Changes to a nanobody against a Lactobacillaceae prophage protein, round by round

The target is a prophage protein from Lactobacillaceae; the sequence below may be one domain of it.

Target sequence: MKYRKTELVDAEQFDGSDEMAKKYKMLELLPFAGNWSINTFQGEVYVHVGDWIATSVDGEHWPIADDVFKRTYEPVEEK

Starting nanobody sequence, numbered sequentially from its first residue: QVQLVETGGGLVQPGGSLKLSCAASGSISSFAGTGWYRQAPGKQRELVATMFSDDTTYSEDSVKGRFTISRDNAKNTVYLQMNSLKPEDTAVYYCNAVKRLGIYWVYWGQGTQVTVSS

Structure prediction before any mutation:
Amino acid sequence: MKYRKTELVDAEQFDGSDEMAKKYKMLELLPFAGNWSINTFQGEVYVHVGDWIATSVDGEHWPIADDVFKRTYEPVEEK
Amino acid sequence: QVQLVETGGGLVQPGGSLKLSCAASGSISSFAGTGWYRQAPGKQRELVATMFSDDTTYSEDSVKGRFTISRDNAKNTVYLQMNSLKPEDTAVYYCNAVKRLGIYWVYWGQGTQVTVSS
């Protein structure tokens, strides 16, 4: 049996800006390399510029690599 | 899960030296990176020094020539040798490690206070 998840996520591609880092309460780890971290429900995780930050209906944030995001997610129309 | 414990902080006069230790609960040879950060009151946490898995290092300009990061894989310990300490080095110093377990997980110690004052 195959099952489809019923919940949507919001997603925003991380651009490395201070504005976006503040929005997601991220910490810059390697200023010269543009490497950051974000807190998830599972722990603190490294984020690269160009990763997507997904947000669940429960408000959890997690990063998704750009190539994985493009293979596994598609936009939906909003009413 | 990695546990990191810093020791070696304290009160020291300007010009003095301290050596910080960061004991890890697991093998540090498997870390993708490790480093030292510091946070002074009212300031953001900032990078001090980092060591990559190939043993190359980086130090911030403000501490270059004075601070040296090193490690002892047999003891699972990372060190920060701090020489020629200045009042502006006063901060809580945090050990950091990055380990790849599918994705890259980030770990911090609890921090150790370094106070440089006459």

Every structure and every binding outcome described here is computed; none has been measured.

Round 1 makes three substitutions in the starting nanobody, which serves as the first parent sequence: Thr50Ser/Phe52Ile/Tyr104Ser. Predicted affinity is lower, so the parent sequence stays as it was. Thr50 and Phe52 sit in CDR2 and make only light contact with the target, Thr50 with Leu30 and Phe52 with Leu30 and Phe32. Tyr104, in CDR3, does more: its backbone hydrogen-bonds to the backbone of target Tyr46, and its side chain rests against that same residue. The model cannot place the new side chains reliably, so their contacts are unknown. Serine is much smaller than tyrosine, and lost packing on target Tyr46 may be part of the cost, but the three changes cannot be separated.

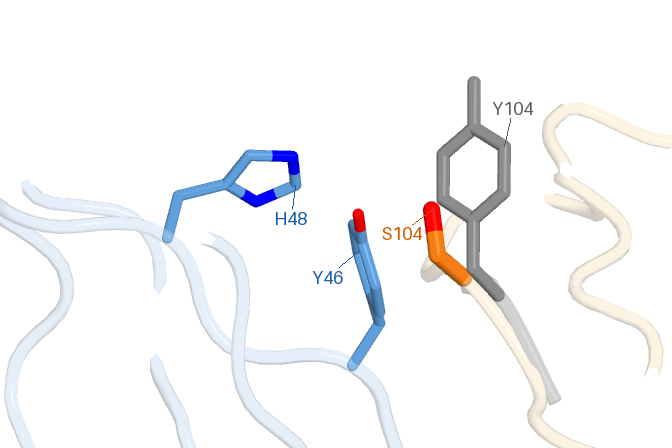
Close-up of Tyr104Ser, with the old side chain in gray, the new one in orange and target residues Tyr46 and His48 in blue. In every panel, a dashed line is a polar contact in that particular model; the text follows the consensus of the predictions, so the two can differ.

Round 2 changes two neighbors in CDR3, Tyr104Phe/Trp105Tyr. The variant is predicted to bind much more weakly, and neither substitution is kept. In the parent sequence, Tyr104 pairs with target Tyr46 through its backbone and packs against it, while Trp105 covers target residues Gln42, Gly43 and Val45. No dependable position is predicted for either new side chain. Both replacements are aromatic, so aromaticity alone does not seem to be enough here. Tyrosine is smaller than tryptophan and may cover less of the target, though the pair leaves the blame unassigned.

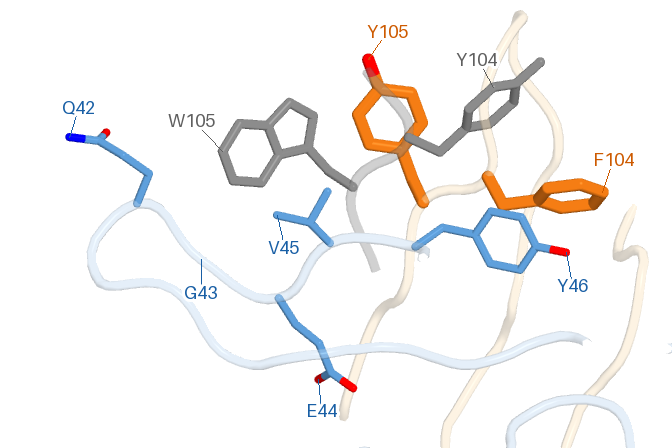
Close-up of Tyr104Phe and Trp105Tyr, with target residues Gln42, Gly43, Glu44, Val45 and Tyr46.

Round 3 pairs a CDR2 substitution with a CDR3 one, Asp55Gly/Leu101Gln. This design comes out ahead in the prediction and becomes the new parent sequence. Neither position has a steady contact with the target, before or after. Asp55 gives up a negative charge and Leu101 exchanges a nonpolar side chain for a polar one, but the contacts do not explain the gain, nor do they show which change brings it.

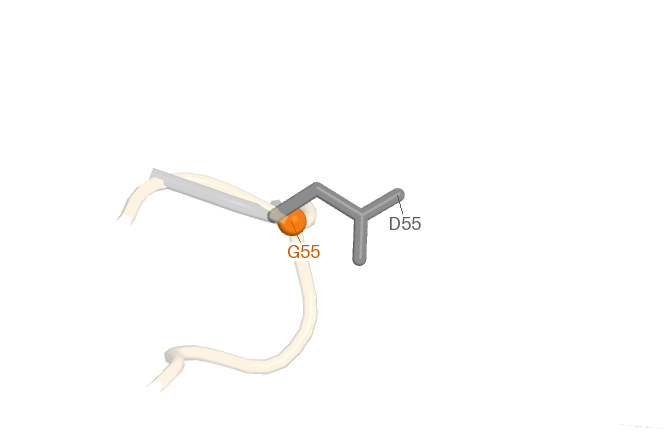
Close-up of Asp55Gly, where no target residue is close enough to be drawn.

Round 4 joins a CDR2 substitution to a CDR3 one, Phe52Met/Val106Asn. Predicted affinity is much lower, and the parent sequence is unchanged. Before the change, Phe52 packs against target Phe32. Val106 is more deeply involved: it touches target residues Leu29, Glu44, Val45 and Tyr46, and its backbone hydrogen-bonds to the backbone of Glu44. Neither new residue is placed with any certainty. Asparagine is polar where valine is not, which probably suits a contact with Leu29 and Val45 less well. The methionine may contribute too.

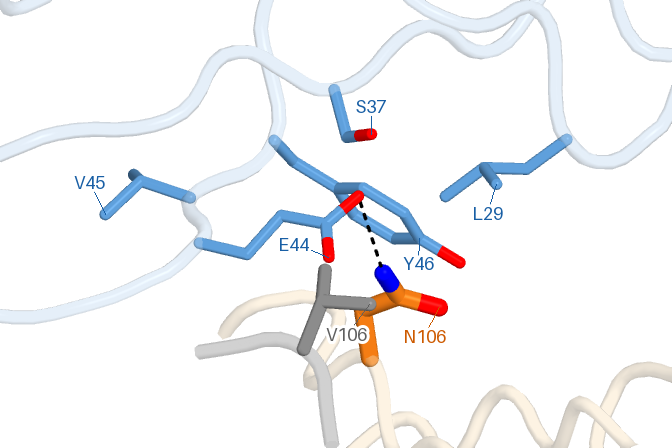
Close-up of Val106Asn, with target residues Leu29, Ser37, Glu44, Val45 and Tyr46.

Round 5 substitutes one residue in CDR1 and one in CDR2, Gly33Asn/Thr57Ile. The pair is predicted to strengthen binding, and both changes pass into the parent sequence. Gly33 has no steady contact with the target; Asn33 forms a hydrogen bond to target Tyr46. Residue 57 stays clear of the target either way, while nearby Phe52 now packs on target Leu30 as well as Phe32. Glycine has no side chain to offer and asparagine brings a polar one, so the new hydrogen bond is a plausible source of the gain. A share from Ile57 cannot be excluded.

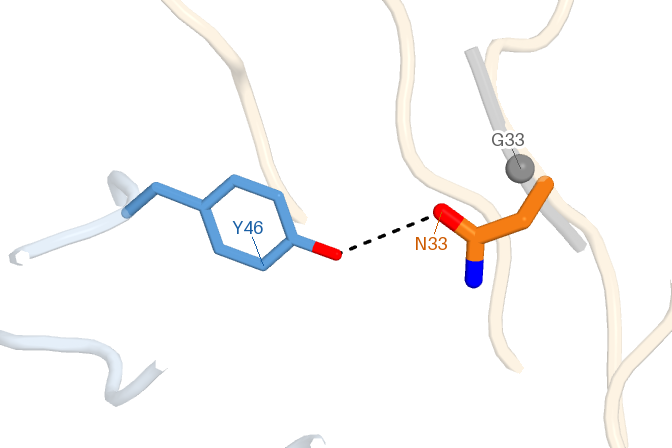
Close-up of Gly33Asn, with target residue Tyr46.

Round 6 returns to the two CDR3 neighbors with Tyr104Ile/Trp105Asn. The result falls far behind in the prediction, and the parent sequence stands. Tyr104 again starts from its backbone pairing and packing with target Tyr46, and Trp105 from its cover over Gln42, Gly43 and Val45. The new side chains have no trustworthy placement. Asparagine is both smaller and more polar than tryptophan, so it probably cannot replace that broad contact; how much Ile104 adds to the loss is unclear.

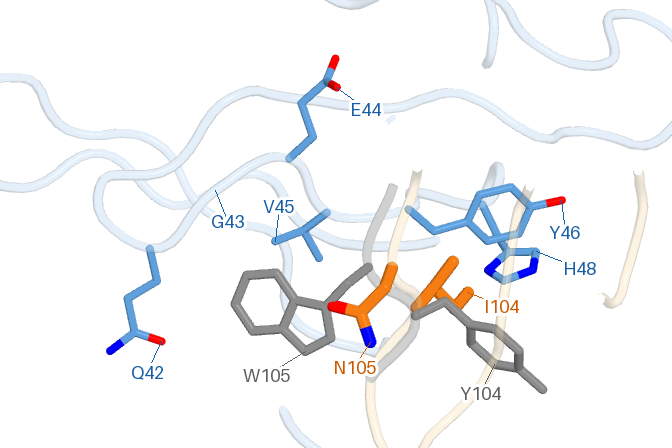
Close-up of Tyr104Ile and Trp105Asn, with target residues Gln42, Gly43, Glu44, Val45, Tyr46 and His48.

Round 7 puts polar side chains in CDR2 and CDR3 with Tyr58Gln/Tyr104Asn. It is predicted to bind more weakly, and the parent sequence is kept. Tyr58 had packed on target Phe32, whereas Gln58 only grazes Leu30 and Pro31. Asn104 keeps both the backbone pairing and the packing with target Tyr46. Elsewhere, Asn33 loses its hydrogen bond to Tyr46, and Phe52 loses its contact with Phe32. A polar glutamine is likely a poor partner for the aromatic Phe32, which would fit the weakened contacts there, although Asn104 may also play a part.

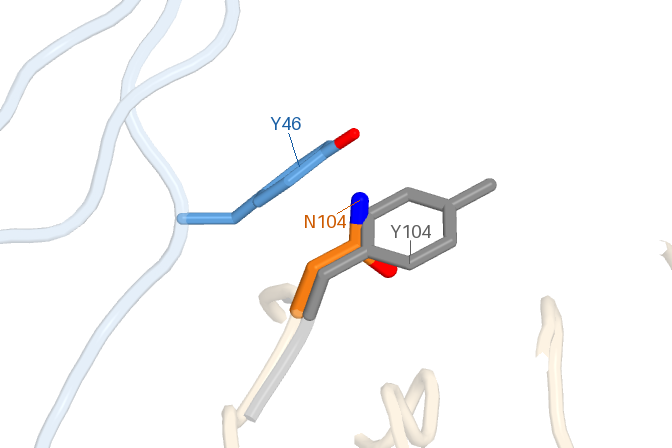
Close-up of Tyr104Asn, with target residue Tyr46.

Round 8 alters three CDR3 positions together, Val98Ile/Trp105Thr/Val106Arg. Predicted affinity drops by a large margin, and none of the three is adopted. In the parent sequence, Val98 packs on target Tyr46, Trp105 on Gln42, Gly43 and Val45, and Val106 on Leu29, Glu44, Val45 and Tyr46, with its backbone bonded to that of Glu44. The model offers no reliable view of the replacements. Threonine is far smaller than tryptophan, and arginine is long and charged where valine is compact and nonpolar. Either mismatch could contribute, and the triple change does not say which dominates.

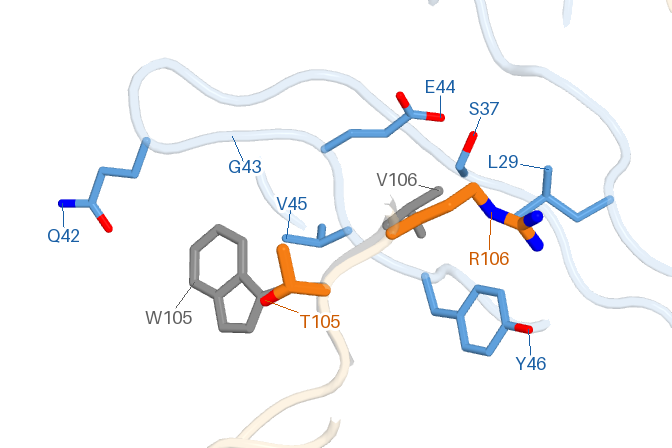
Close-up of Val106Arg and Trp105Thr laid onto the earlier design's pose, with target residues Leu29, Ser37, Gln42, Gly43, Glu44, Val45 and Tyr46.

Round 9 combines Phe52Leu in CDR2 with Val98Gln in CDR3. The double variant comes out behind in the prediction, leaving the parent sequence in place. Phe52 had packed on target Leu30 and Phe32; Leu52 holds no steady contact. Gln98 still packs on target Tyr46, as Val98 did. Binder residues Leu47 and Thr50 pick up contacts with target Pro31 and Phe32 respectively, but Asn33 loses its hydrogen bond to Tyr46. Leucine is smaller than phenylalanine and not aromatic, so it may fill the space beside Leu30 and Phe32 less well.

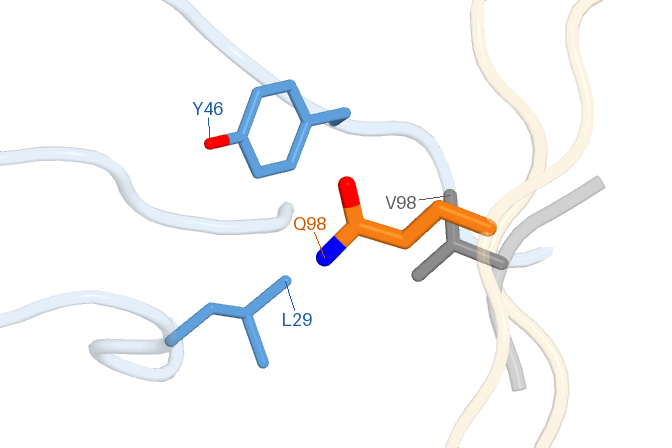
Close-up of Val98Gln, with target residues Leu29 and Tyr46.

Round 10 brings in Phe52Arg/Tyr104Ile, again one change in CDR2 and one in CDR3. Together they are predicted to weaken binding severely, and neither is carried forward. Arg52 has no steady contact where Phe52 had packed on target Leu30 and Phe32. Ile104, by contrast, retains the backbone pairing and the packing with target Tyr46. The hydrogen bond from Asn33 to Tyr46 is lost. A charged arginine is a likely misfit beside nonpolar Leu30 and Phe32, though some of the loss could still come from Ile104.

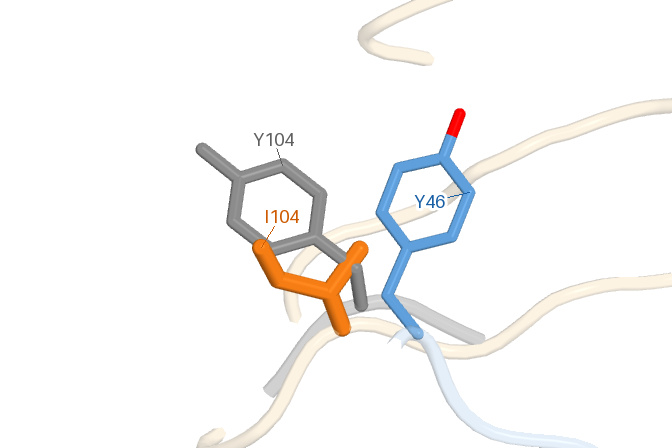
Close-up of Tyr104Ile, with target residue Tyr46.

Round 11 consists of Tyr58Phe in CDR2 and Trp105Leu in CDR3. Predicted affinity is lower, so the parent sequence remains. Phe58 packs on target Phe32 just as Tyr58 did. At position 105, the tryptophan's contact with Gln42, Gly43 and Val45 shrinks to a light touch on Glu44 and Val45. Leucine is nonpolar but much smaller than tryptophan, and the reduced cover is the clearest contact change to set beside the weaker prediction.

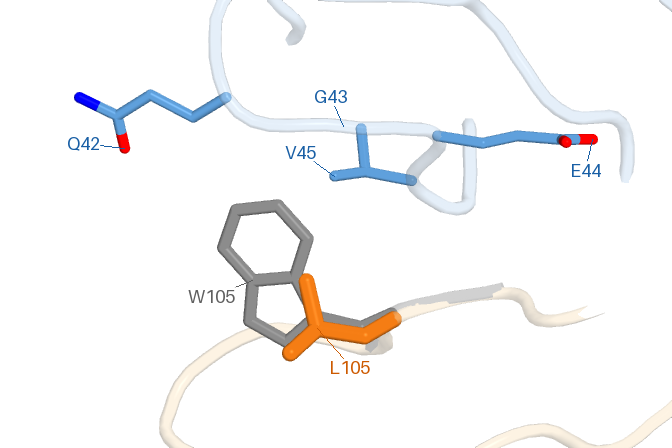
Close-up of Trp105Leu, with target residues Gln42, Gly43, Glu44 and Val45.

Round 12 has Tyr58Phe once more, now alongside Val106Arg in CDR3. The prediction puts this variant far behind, and the parent sequence holds. Tyr58 begins in contact with target Phe32, and Val106 with Leu29, Glu44, Val45 and Tyr46, besides its backbone bond to Glu44. Neither replacement can be located dependably. Arginine's size and charge probably suit the nonpolar part of Val106's surroundings badly, even with the acidic Glu44 nearby, but Phe58 is not cleared of a role.

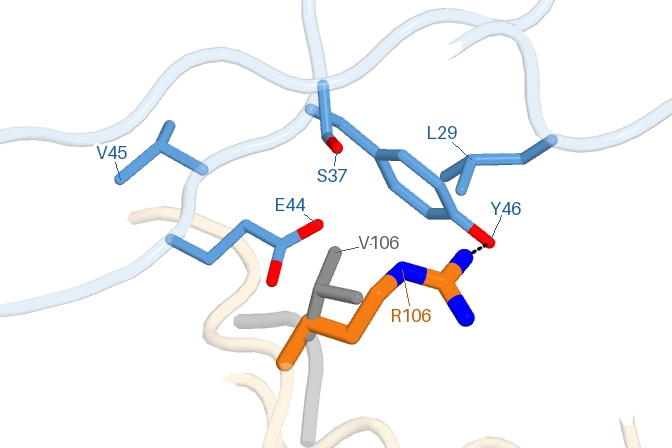
Close-up of Val106Arg, with target residues Leu29, Ser37, Glu44, Val45 and Tyr46.

Round 13 pairs Tyr58Met in CDR2 with Val98Pro in CDR3. The two are predicted to bind far more weakly than the parent sequence, which is retained. Tyr58 had packed on target Phe32 and Val98 on target Tyr46. Where the new side chains lie is uncertain. Proline restricts the backbone, so it may disturb the CDR3 loop around position 98; methionine's share of the loss cannot be judged.

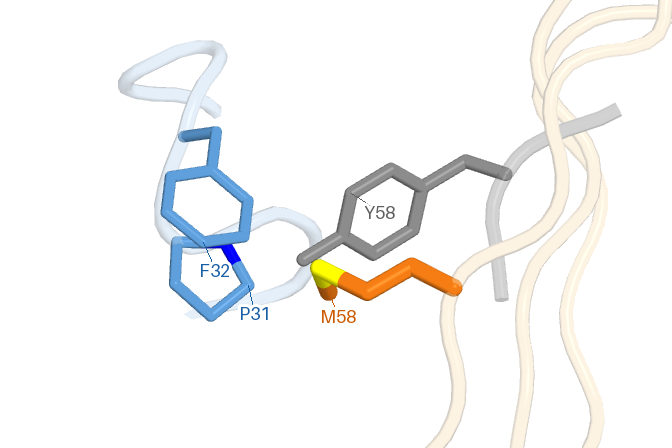
Close-up of Tyr58Met, with target residues Pro31 and Phe32.

Round 14 is a single substitution in CDR3, Ile103Leu. It is predicted to bind more tightly, and Leu103 enters the parent sequence. Both residues pack on target Val45, and both are nonpolar and of nearly equal size. The listed contact is the same before and after, so it does not explain the gain, but here the improvement belongs to one substitution alone.

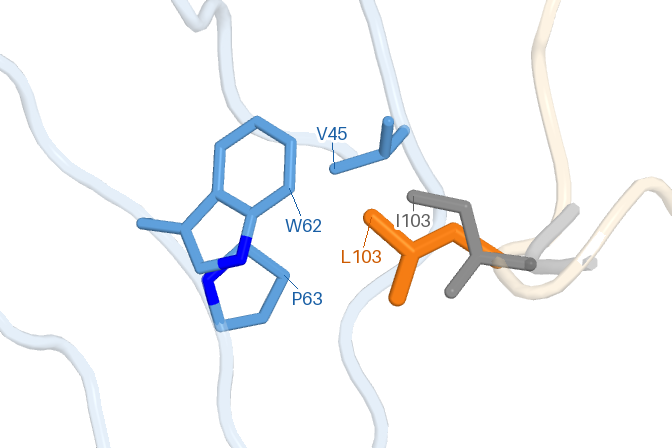
Close-up of Ile103Leu, with target residues Val45, Trp62 and Pro63.

Round 15 is another single CDR3 substitution, Val106Phe. Predicted affinity is far lower, and valine stays. Val106 packs on target Leu29, Glu44, Val45 and Tyr46 and pairs with Glu44 through its backbone; the model does not settle on a position for Phe106. Phenylalanine is nonpolar like valine but considerably bulkier, so size is the likely problem.

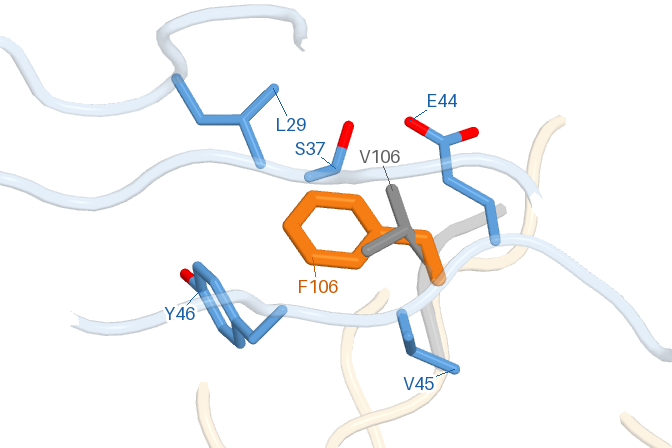
Close-up of Val106Phe, with target residues Leu29, Ser37, Glu44, Val45 and Tyr46.

Round 16 spreads three substitutions over the three CDRs, Asn33Gln/Tyr58Pro/Tyr104Leu. The combination is predicted to strengthen binding, and all three join the parent sequence. Gln33 keeps the hydrogen bond to target Tyr46 and now packs on that residue too. Pro58 still packs on target Phe32, and Leu104 preserves both the backbone pairing and the packing with Tyr46. Leu47 gains contact with target Pro31, and Thr50 with Leu30. Glutamine is longer than asparagine, which may help it reach more of Tyr46, but the gain belongs to the set.

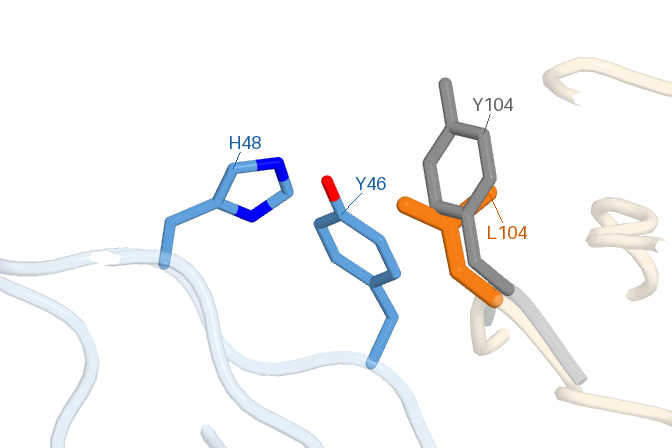
Close-up of Tyr104Leu, with target residues Tyr46 and His48.

The overall best is the design from round 16, which is predicted to bind far more tightly than the starting nanobody. It differs from the start by Gly33Gln/Asp55Gly/Thr57Ile/Tyr58Pro/Leu101Gln/Ile103Leu/Tyr104Leu.

Final nanobody sequence: QVQLVETGGGLVQPGGSLKLSCAASGSISSFAQTGWYRQAPGKQRELVATMFSDGTIPSEDSVKGRFTISRDNAKNTVYLQMNSLKPEDTAVYYCNAVKRQGLLWVYWGQGTQVTVSS

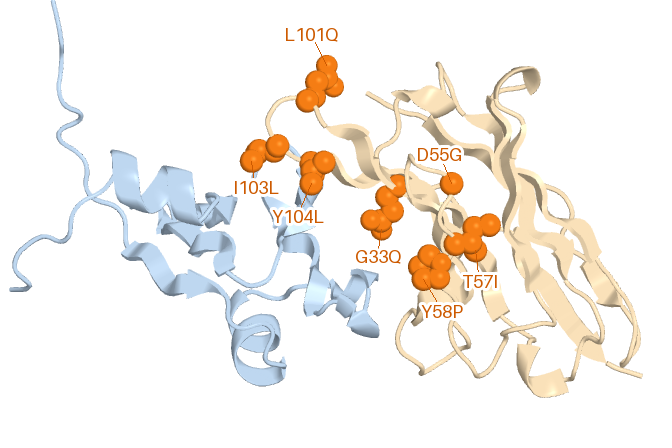
The whole final complex, with the target in pale blue, the binder in pale orange and the side chains that differ from the start as orange spheres.

What the predictions favor for this target is a CDR3 that lies along target residues 42 to 46. Position 106 has the firmest lesson: compact, nonpolar valine is favored, since phenylalanine alone costs a great deal, and asparagine and arginine accompany large losses in combinations. At 105, keep tryptophan; tyrosine, asparagine, threonine and leucine, all smaller, each appear in weaker designs, always with other changes. At 103, a nonpolar side chain meets target Val45, and leucine is favored over isoleucine on its own evidence.

Position 104 is less clear. Tyrosine and leucine both occur in leading designs, while serine, phenylalanine, asparagine and isoleucine appear only in weaker combinations. Contact with target Tyr46 can survive even when the prediction worsens, so that contact is no guarantee. At 98, valine is the safe choice, with isoleucine, glutamine and proline untested on their own.

From CDR1, a polar side chain at 33 that can hydrogen-bond to target Tyr46 is favored, with glutamine in the best design. In CDR2, phenylalanine at 52 suits target Leu30 and Phe32; isoleucine, methionine, leucine and arginine all coincide with losses. Position 58 needs contact with target Phe32, which proline supplies in the best combination, while glutamine largely loses it. Framework residues Tyr37 and Trp108 contact the target in both the starting and final designs and were never varied, so leaving them alone is prudent. Finally, the gain with Asp55Gly/Leu101Gln shows that positions without direct contact can still matter to the prediction, for reasons the contacts do not reveal.